The starting design is an antibody Fv that sits on a mostly helical face of its target, antibiotic biosynthesis monooxygenase from Gammaproteobacteria. All structures and binding effects here are predicted by computer rather than measured.

Target: MITRIRQGRTRPGQAGEYEPLLLEHVFPEIAARALSGWLGYELLRRERSHEVEFVTIMHFDDQAALHTFDHLDGSAEGVPPEARTLLAHFDSLSSHYRTVAVRAGGHTT

Starting design: VH: QVQLVQSGAEVKKPGASVKVSCKAFGYNFTKSSMHWVRQAPGQGLEWVGWIAPSRGFTNYAQKFQGRVTMTRDTSISTAYMELSRLRSDDTAVYYCARTRIIFPDDQIWGQGTMVTVSS VL: DIQMTQSPSSVSASVGDRVTIACRASESIGSELNWYQQRPGKAPQLLIYAADNLKSGVPSRFSGSGSGTDFTLTINSLQPEDFATYYCQQGWEPPLTFGGGTKLEIK

Modelled complex:
Amino acid sequence: MITRIRQGRTRPGQAGEYEPLLLEHVFPEIAARALSGWLGYELLRRERSHEVEFVTIMHFDDQAALHTFDHLDGSAEGVPPEARTLLAHFDSLSSHYRTVAVRAGGHTT
Amino acid sequence: QVQLVQSGAEVKKPGASVKVSCKAFGYNFTKSSMHWVRQAPGQGLEWVGWIAPSRGFTNYAQKFQGRVTMTRDTSISTAYMELSRLRSDDTAVYYCARTRIIFPDDQIWGQGTMVTVSS
Amino acid sequence: DIQMTQSPSSVSASVGDRVTIACRASESIGSELNWYQQRPGKAPQLLIYAADNLKSGVPSRFSGSGSGTDFTLTINSLQPEDFATYYCQQGWEPPLTFGGGTKLEIK
């Protein structure tokens, strides 16, 4: 399993547009494409004093599935322009990891 | 069938405003960005701006900032571009184009609207 | 703003020829390069997105390549219907600028 990670920080006051753009449009568009080996996503948010940090995480069966996504997106090193304009900073390249372990927690905590 | 139908040609005097409409058919209007692109007679393509889906945030090319307003009415699936303080060099065909956010291969263009600005 | 320089501005070629059109960005745009075909009196139509992905329904004689700042559109075995103007566009950062265009004329 491969994990693809990209960090971005929104310009002041832009988080209210950025988060729904990802949740309502970007990720639903990816899911609707039904790409073989795309396993889903996580979206993380952290408040900072002058920015809101987002981490986008996607999971893939293997390197071939990741390459298929990056090729079809056509901006494997980029961010969609609608998202780019809301960011004060973002990783110019995504980071890719071999996923060593994943463990779901108990039923209730 | 997915289609964008634009309003008809307009003739305006310098200093006036124009509002071009772009009506969407056959897709969920709120799930895509709408771009506006213009082309002066005999010239190349020039990006004017976009209005993003659902929340409707906009981005305009700097040369149009302060003169252009992009809006939409989701109840009638129609996008609008209004350009104010018209000059003769605003004479162009204005196109609307729908794009998806992450996968741009599903792109549709309107037929274009000729706007002529003459004294 | 990212400037897109397109060359040549026009080319004359015969049916069956191979034609190559270049596009250069003033700064790196990764692979965020689109190619459009515009026939006289018509709206532009997307041919290629993300440098090398053919839009559905585009003939395989069209191909794109490049990354960073230098990009190429190639038309193999030119057909009469390919007589049009071609534009590149960067999709990386607004304003989403176009190249100046290449008019393809049949000899």
């Amino acid at each position: 399993m491969i994990t693809r990670i990209r960090q971005g920080r929104t310009r002041p006051g832009q988080a209210g547009e950025y988060e729904p753009l990802l949740l309502e449009h970007v990720f639903p568009e990816i899911a609707a494409r039904a790409l073989s080996g795309w396993l889903g996503y996580e979206l993380l948010r952290r408040e900072r004093s002058h920015e809101v940090e987002f981490v986008t995480i996607m999971h893939f069966d293997d390197q071939a599935a990741l390459h298929t996504f990056d090729h079809l997106d056509g901006s494997a090193e980029g961010v969609p322009p609608e998202a780019r304009t809301l960011l004060a900073h973002f990783d110019s390249l995504s980071s890719h990891y071999r996923t060593v372990a994943v463990r779901a927690g108990g039923h209730t905590t | 069938q997915v289609q964008l139908v634009q309003s008809g040609a307009e003739v305006k005097k310098p200093g006036a405003s124009v509002k071009v409409s772009c009506k969407a058919f056959g897709y969920n209007f709120t799930k895509s960005s709408m771009h506006w692109v213009r082309q002066a007679p005999g010239q190349g393509l020039e990006w004017v701006g976009w209005i993003a889906p659902s929340r409707g945030f906009t981005n305009y090319a700097q040369k149009f900032q302060g003169r252009v307003t992009m809006t939409r009415d989701t109840s009638i699936s129609t996008a609008y571009m209004e350009l104010s303080r018209l000059r003769s060099d605003d004479t162009a065909v204005y196109y609307c184009a729908r794009t998806r956010i992450i996968f741009p291969d599903d792109q549709i263009w309107g037929q274009g609207t000729m706007v002529t600005v003459s004294s | 703003d990212i400037q897109m320089t397109q060359s040549p501005s026009s080319v004359s070629a015969s049916v069956g020829d191979r034609v190559t059109i270049a596009c250069r960005a003033s700064e790196s745009i990764g692979s965020e390069l689109n190619w459009y075909q515009q026939r006289p009196g018509k709206a532009p139509q997307l041919l290629i997105y993300a440098a090398d992905n053919l839009k559905s329904g585009v003939p395989s004689r069209f191909s794109g390549s490049g990354s960073g700042t230098d990009f190429t559109l190639t038309i193999n075995s030119l057909q009469p219907e390919d007589f049009a103007t071609y534009y590149c566009q960067q999709g990386w950062e607004p304003p989403l600028t176009f190249g100046g265009g290449t008019k393809l004329e049949i000899k």

Numbering is sequential along each chain. Antibody residues are marked heavy or light, and all others are the target's. Heavy CDR-H3 lies against Val26, Glu29, Ile30 and Arg33, CDR-H2 reaches Glu24, His25 and Glu82, and the light chain meets His71, Ser75, Pro81 and Thr85. Each variant is made from, and compared with, the best design so far, called the template.

## Heavy T99P

Q: What does heavy T99P do in CDR-H3?

A: Predicted binding is greatly reduced. The threonine only grazes Glu82, and the variant cannot be placed reliably, so contacts don't explain the loss. Proline may distort the loop's backbone.

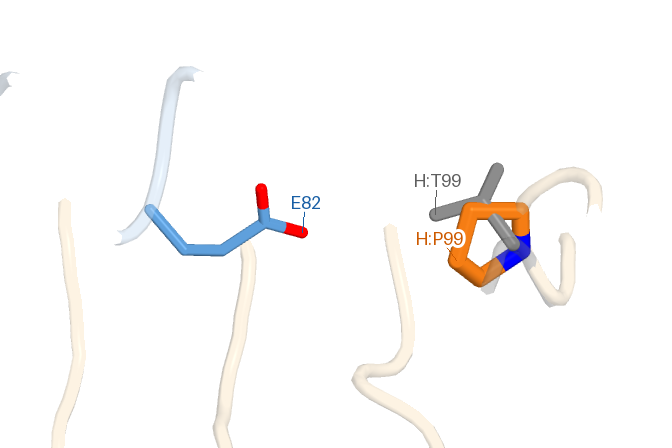
Heavy T99P overlaid on the template's pose near Glu82, with the old side chain gray, the new orange and target residues blue. The close-ups each come from a single predicted structure, whose polar contacts are dashed; the text follows the consensus of the predictions, so the two can differ.

## Heavy F103E

Q: How does heavy F103E, in the same loop, fare?

A: It is computed to be strongly unfavorable. The phenylalanine rests against Glu29, Ile30, Arg33, Phe69, Leu72 and Asp73. No dependable pose emerges for glutamate, whose charge probably suits neither the hydrophobic nor the acidic neighbors.

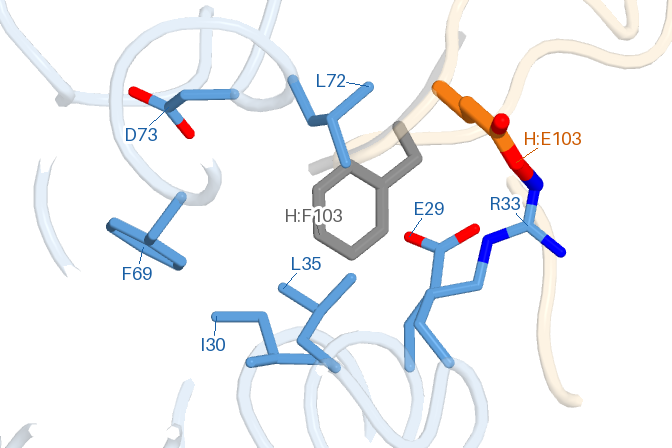
Heavy F103E among Glu29, Ile30, Arg33, Phe69 and Leu72.

## Heavy S33H

Q: What follows from heavy S33H in CDR-H1?

A: The variant is predicted to bind more weakly. The serine hydrogen-bonds to Glu82. Histidine may be too bulky to do likewise, though its placement is uncertain.

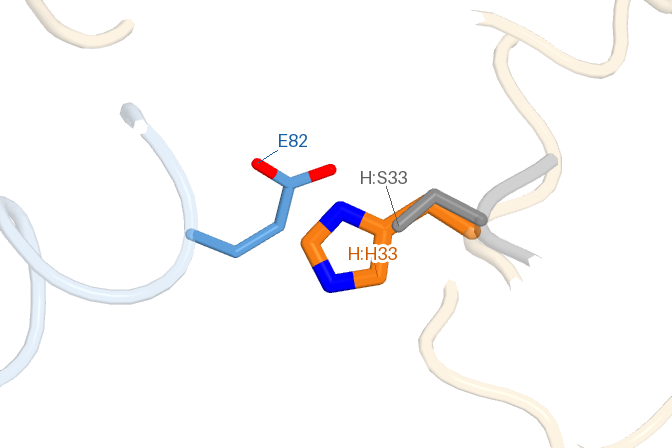
Heavy S33H overlaid on the template's pose beside Glu82.

## Light P94S

Q: What is the effect of light P94S in CDR-L3?

A: The predicted effect is strongly negative. The proline lies against Thr85, whereas the variant has no trustworthy pose. Serine plausibly sacrifices both nonpolar contact and loop rigidity.

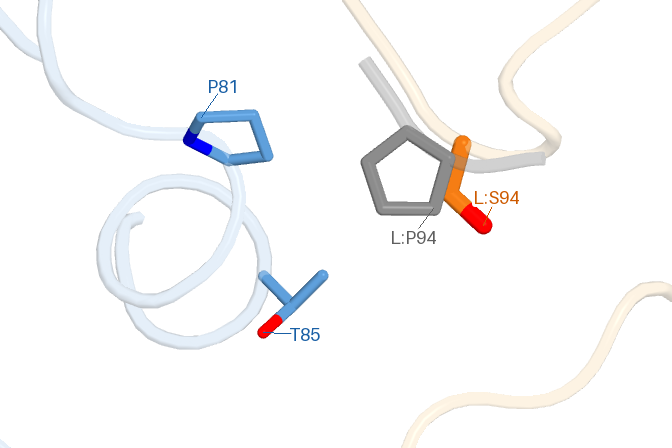
Light P94S near Pro81 and Thr85.

## Heavy W50E

Q: How does heavy W50E in CDR-H2 compare?

A: Predicted binding is sharply reduced. The tryptophan covers Pro81, Glu82 and Thr85. The variant's pose is unclear, but glutamate would remove that broad surface and could repel Glu82.

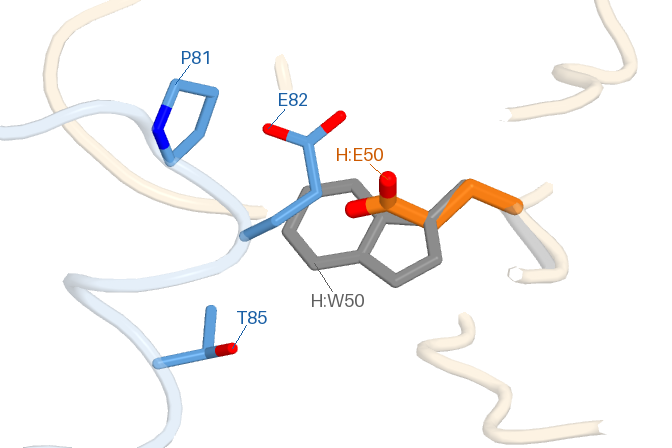
Heavy W50E overlaid on the template's pose by Pro81, Glu82 and Thr85.

## Heavy A52L

Q: What happens with heavy A52L in CDR-H2?

A: Predicted binding is improved, and this variant becomes the template. Alanine makes no consistent contact, while leucine brushes Leu21, His25 and Glu82, perhaps filling a gap. Heavy Lys31 gains contact with Pro28 and heavy Ile101 with His25, while heavy Pro53 and heavy Phe57 lose some packing.

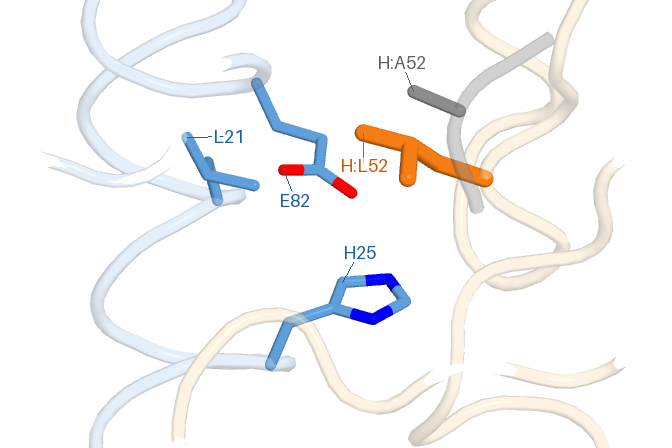
Heavy A52L with Leu21, His25 and Glu82.

## Heavy S54N

Q: What comes of heavy S54N, also in CDR-H2?

A: Predicted binding is essentially unchanged, so the template stays. Asparagine keeps serine's hydrogen bond to Glu24 but not its packing against His25, which suggests that this packing matters little.

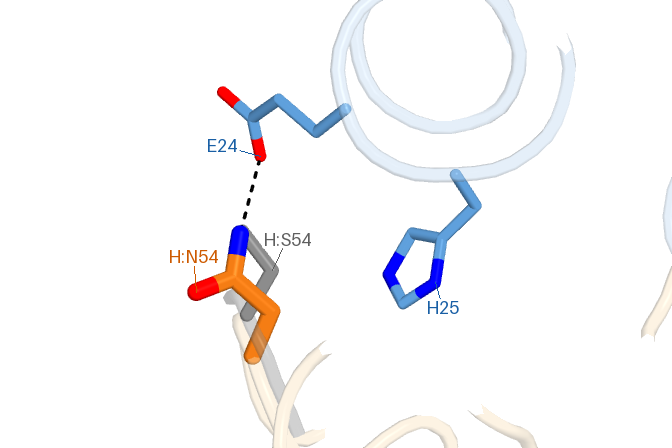
Heavy S54N beside Glu24 and His25.

## Heavy I101N

Q: How does heavy I101N in CDR-H3 turn out?

A: The replacement is computed to be unfavorable. Isoleucine presses against His25, Pro80 and Glu82. Asparagine keeps the backbone hydrogen bond to Glu29, touches Val26 and Pro80, and adds a hydrogen bond to Glu82. That bond apparently cannot repay the cost of burying a polar group.

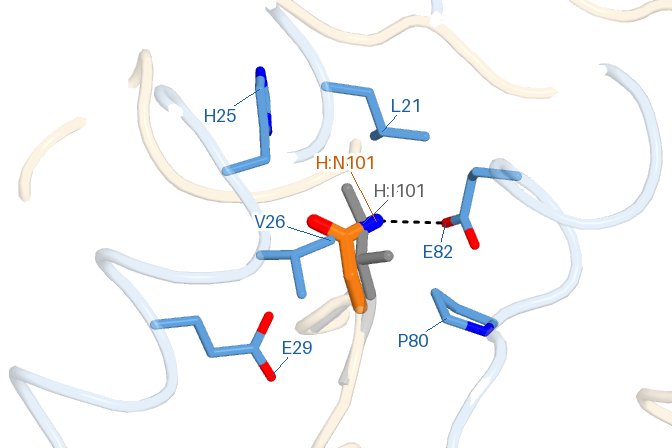
Heavy I101N amid His25, Val26, Glu29, Pro80 and Glu82.

## Heavy S54Y

Q: What does heavy S54Y do?

A: The predicted effect is negative. Tyrosine lies against Glu24 and His25 but lacks serine's hydrogen bond to Glu24. Asparagine keeps that bond and is tolerated, so the lost bond or the added bulk is the likely cause.

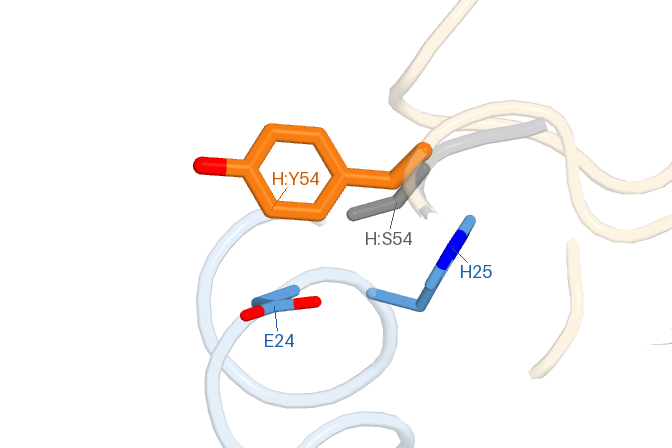
Heavy S54Y beside Glu24 and His25.

## Heavy S32G

Q: How does heavy S32G in CDR-H1 fare?

A: This variant is predicted to bind more tightly and becomes the template. Serine only skims His25, whereas glycine hydrogen-bonds to it through the backbone, possibly because the loop can settle closer. Light Trp92 gains contact with Gly78, while heavy Lys31 and heavy Ser54 lose packing against Pro28 and His25, respectively.

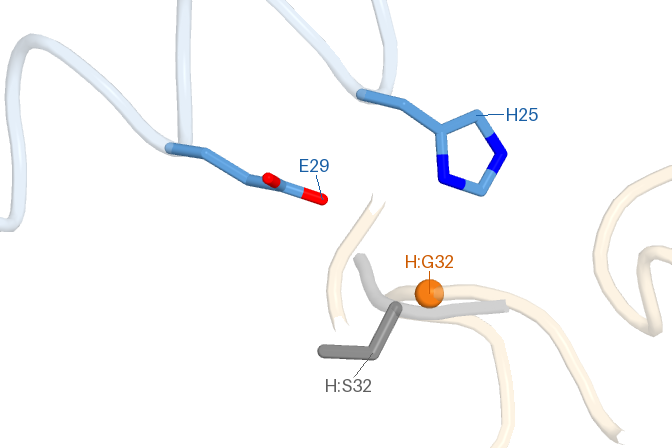
Heavy S32G near His25 and Glu29.

## Light N53I

Q: What results from light N53I in CDR-L2?

A: The predicted effect is about neutral, and the replacement is not kept. A hydrogen bond to the His71 backbone gives way to packing against His71 and Leu72, seemingly an even trade.

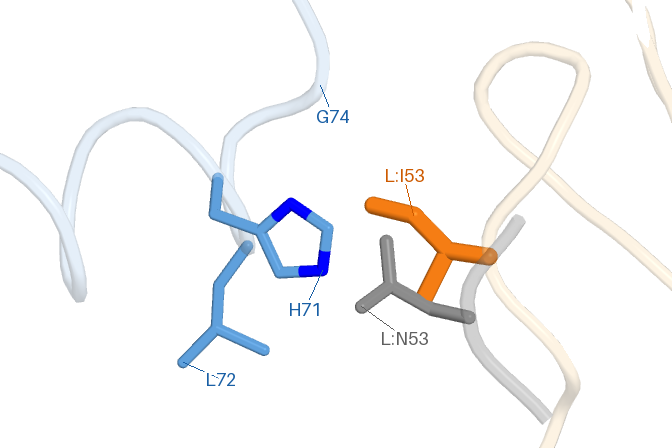
Light N53I with His71, Leu72 and Gly74.

## Light W92Y

Q: How does light W92Y in CDR-L3 compare?

A: Predicted binding is about the same, so tryptophan stays. Both residues lean on Arg84 and bond to it through their backbone. Tyrosine exchanges packing against Glu77 and Gly78 for hydrogen bonds to Glu77 and Arg84, which may compensate.

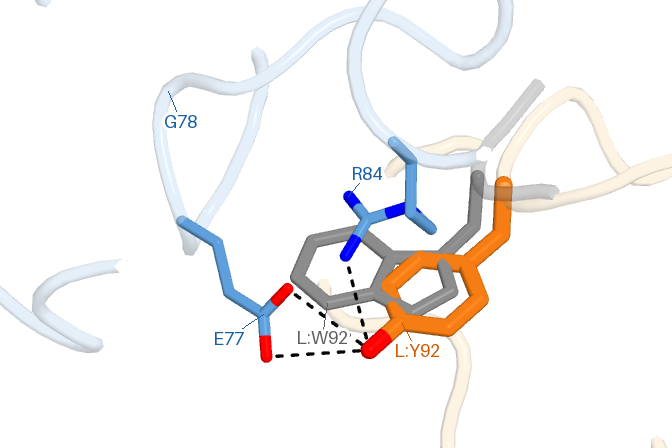
Light W92Y by Glu77, Gly78 and Arg84.

## Heavy I101K

Q: What happens with heavy I101K?

A: The variant is predicted to bind far more weakly. In this template, isoleucine contacts Leu21, His25, Glu29, Pro80 and Glu82. Lysine instead meets Asp73 and bonds to its backbone. The position's own backbone bond to Glu29 disappears, as does that from heavy Gly32 to His25. Together with asparagine, this suggests that the site prefers a nonpolar side chain despite the nearby acids.

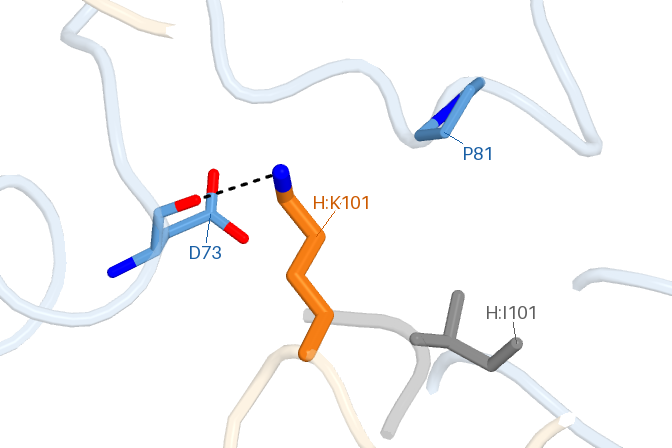
Heavy I101K near Asp73 and Pro81, with the template overlaid on the variant's pose.

## Light E93A

Q: What is the effect of light E93A in CDR-L3?

A: It is computed to be roughly neutral and is not carried forward. Glutamate and alanine both make only glancing contact with Pro81 and Arg84, so this side chain probably contributes little.

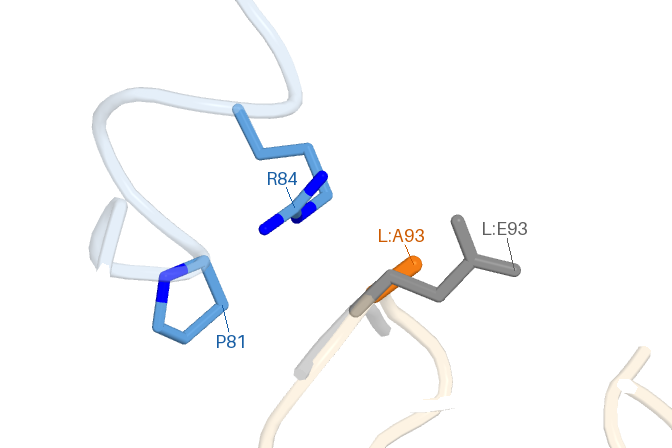
Light E93A near Pro81 and Arg84.

## Heavy R100G

Q: What follows from heavy R100G in CDR-H3?

A: The replacement is computed to be favorable and joins the template. Arginine rests on Glu29, which glycine hardly reaches. However, heavy Leu52 and heavy Ser54 gain packing against His25, and the serine regains a hydrogen bond to Glu24, while heavy Ile101 loses Leu21. Removing the long side chain may let the neighboring loop seat better.

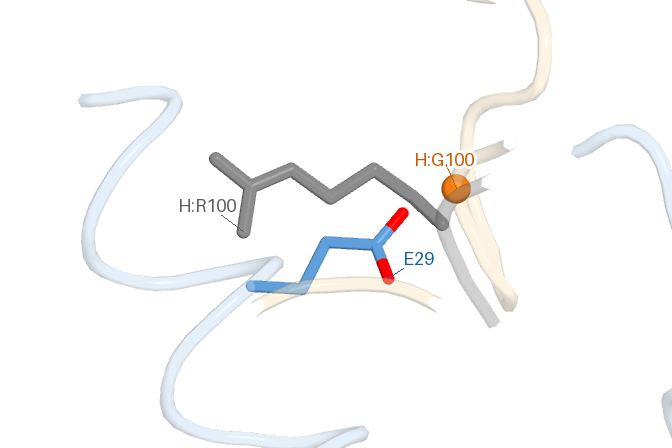
Heavy R100G beside Glu29.

## Light S31K

Q: How does light S31K in CDR-L1 turn out?

A: The predicted effect is positive, and the lysine is kept. Both residues merely brush Ala76, so contacts don't explain the gain. Longer-range attraction to acidic residues such as Glu77 is one possibility.

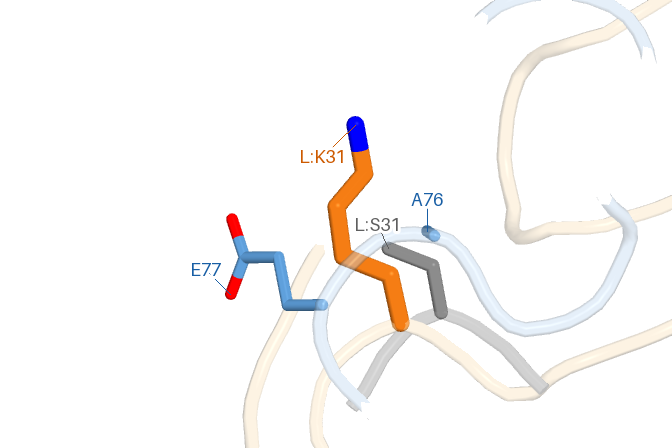
Light S31K near Ala76 and Glu77.

## The resulting design

The best design carries heavy S32G, A52L and R100G with light S31K, and is predicted to bind far more tightly than the start, in a confidently modelled pose.

Final design: VH: QVQLVQSGAEVKKPGASVKVSCKAFGYNFTKGSMHWVRQAPGQGLEWVGWILPSRGFTNYAQKFQGRVTMTRDTSISTAYMELSRLRSDDTAVYYCARTGIIFPDDQIWGQGTMVTVSS VL: DIQMTQSPSSVSASVGDRVTIACRASESIGKELNWYQQRPGKAPQLLIYAADNLKSGVPSRFSGSGSGTDFTLTINSLQPEDFATYYCQQGWEPPLTFGGGTKLEIK

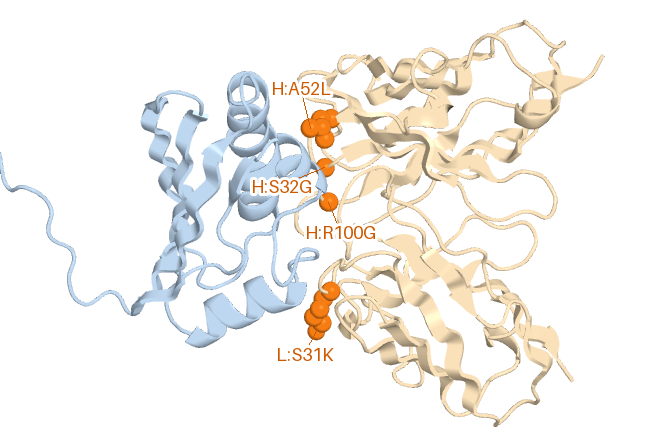
The final complex, with the target pale blue, the antibody pale orange and side chains that differ from the start as orange spheres.

## What the target wants

The predictions favor a hydrophobic CDR-H3, with heavy Ile101, Ile102 and Phe103 covering the surface around the target's Val26, Ile30, Phe69 and Pro80 while their backbones bond to Glu29. They also favor a large aromatic at heavy 50 and proline at light 94, set against the helix from Pro81 to Thr85.

Around this core, they favor small polar partners: serine at heavy 33 for Glu82, and serine or asparagine at heavy 54 for Glu24. Glycine at heavy 32 and leucine at heavy 52 engage His25, while glycine at heavy 100 and lysine at light 31 seem to help indirectly. Salt bridges from heavy Arg55 to Glu24 and heavy Asp105 to Arg33 are modelled but untested. Light 53, 92 and 93 each tolerate the one replacement tried.

The predictions disfavor asparagine or lysine at heavy 101, glutamate at heavy 50 or 103, bulky rings at heavy 33 or 54, proline at heavy 99 and serine at light 94.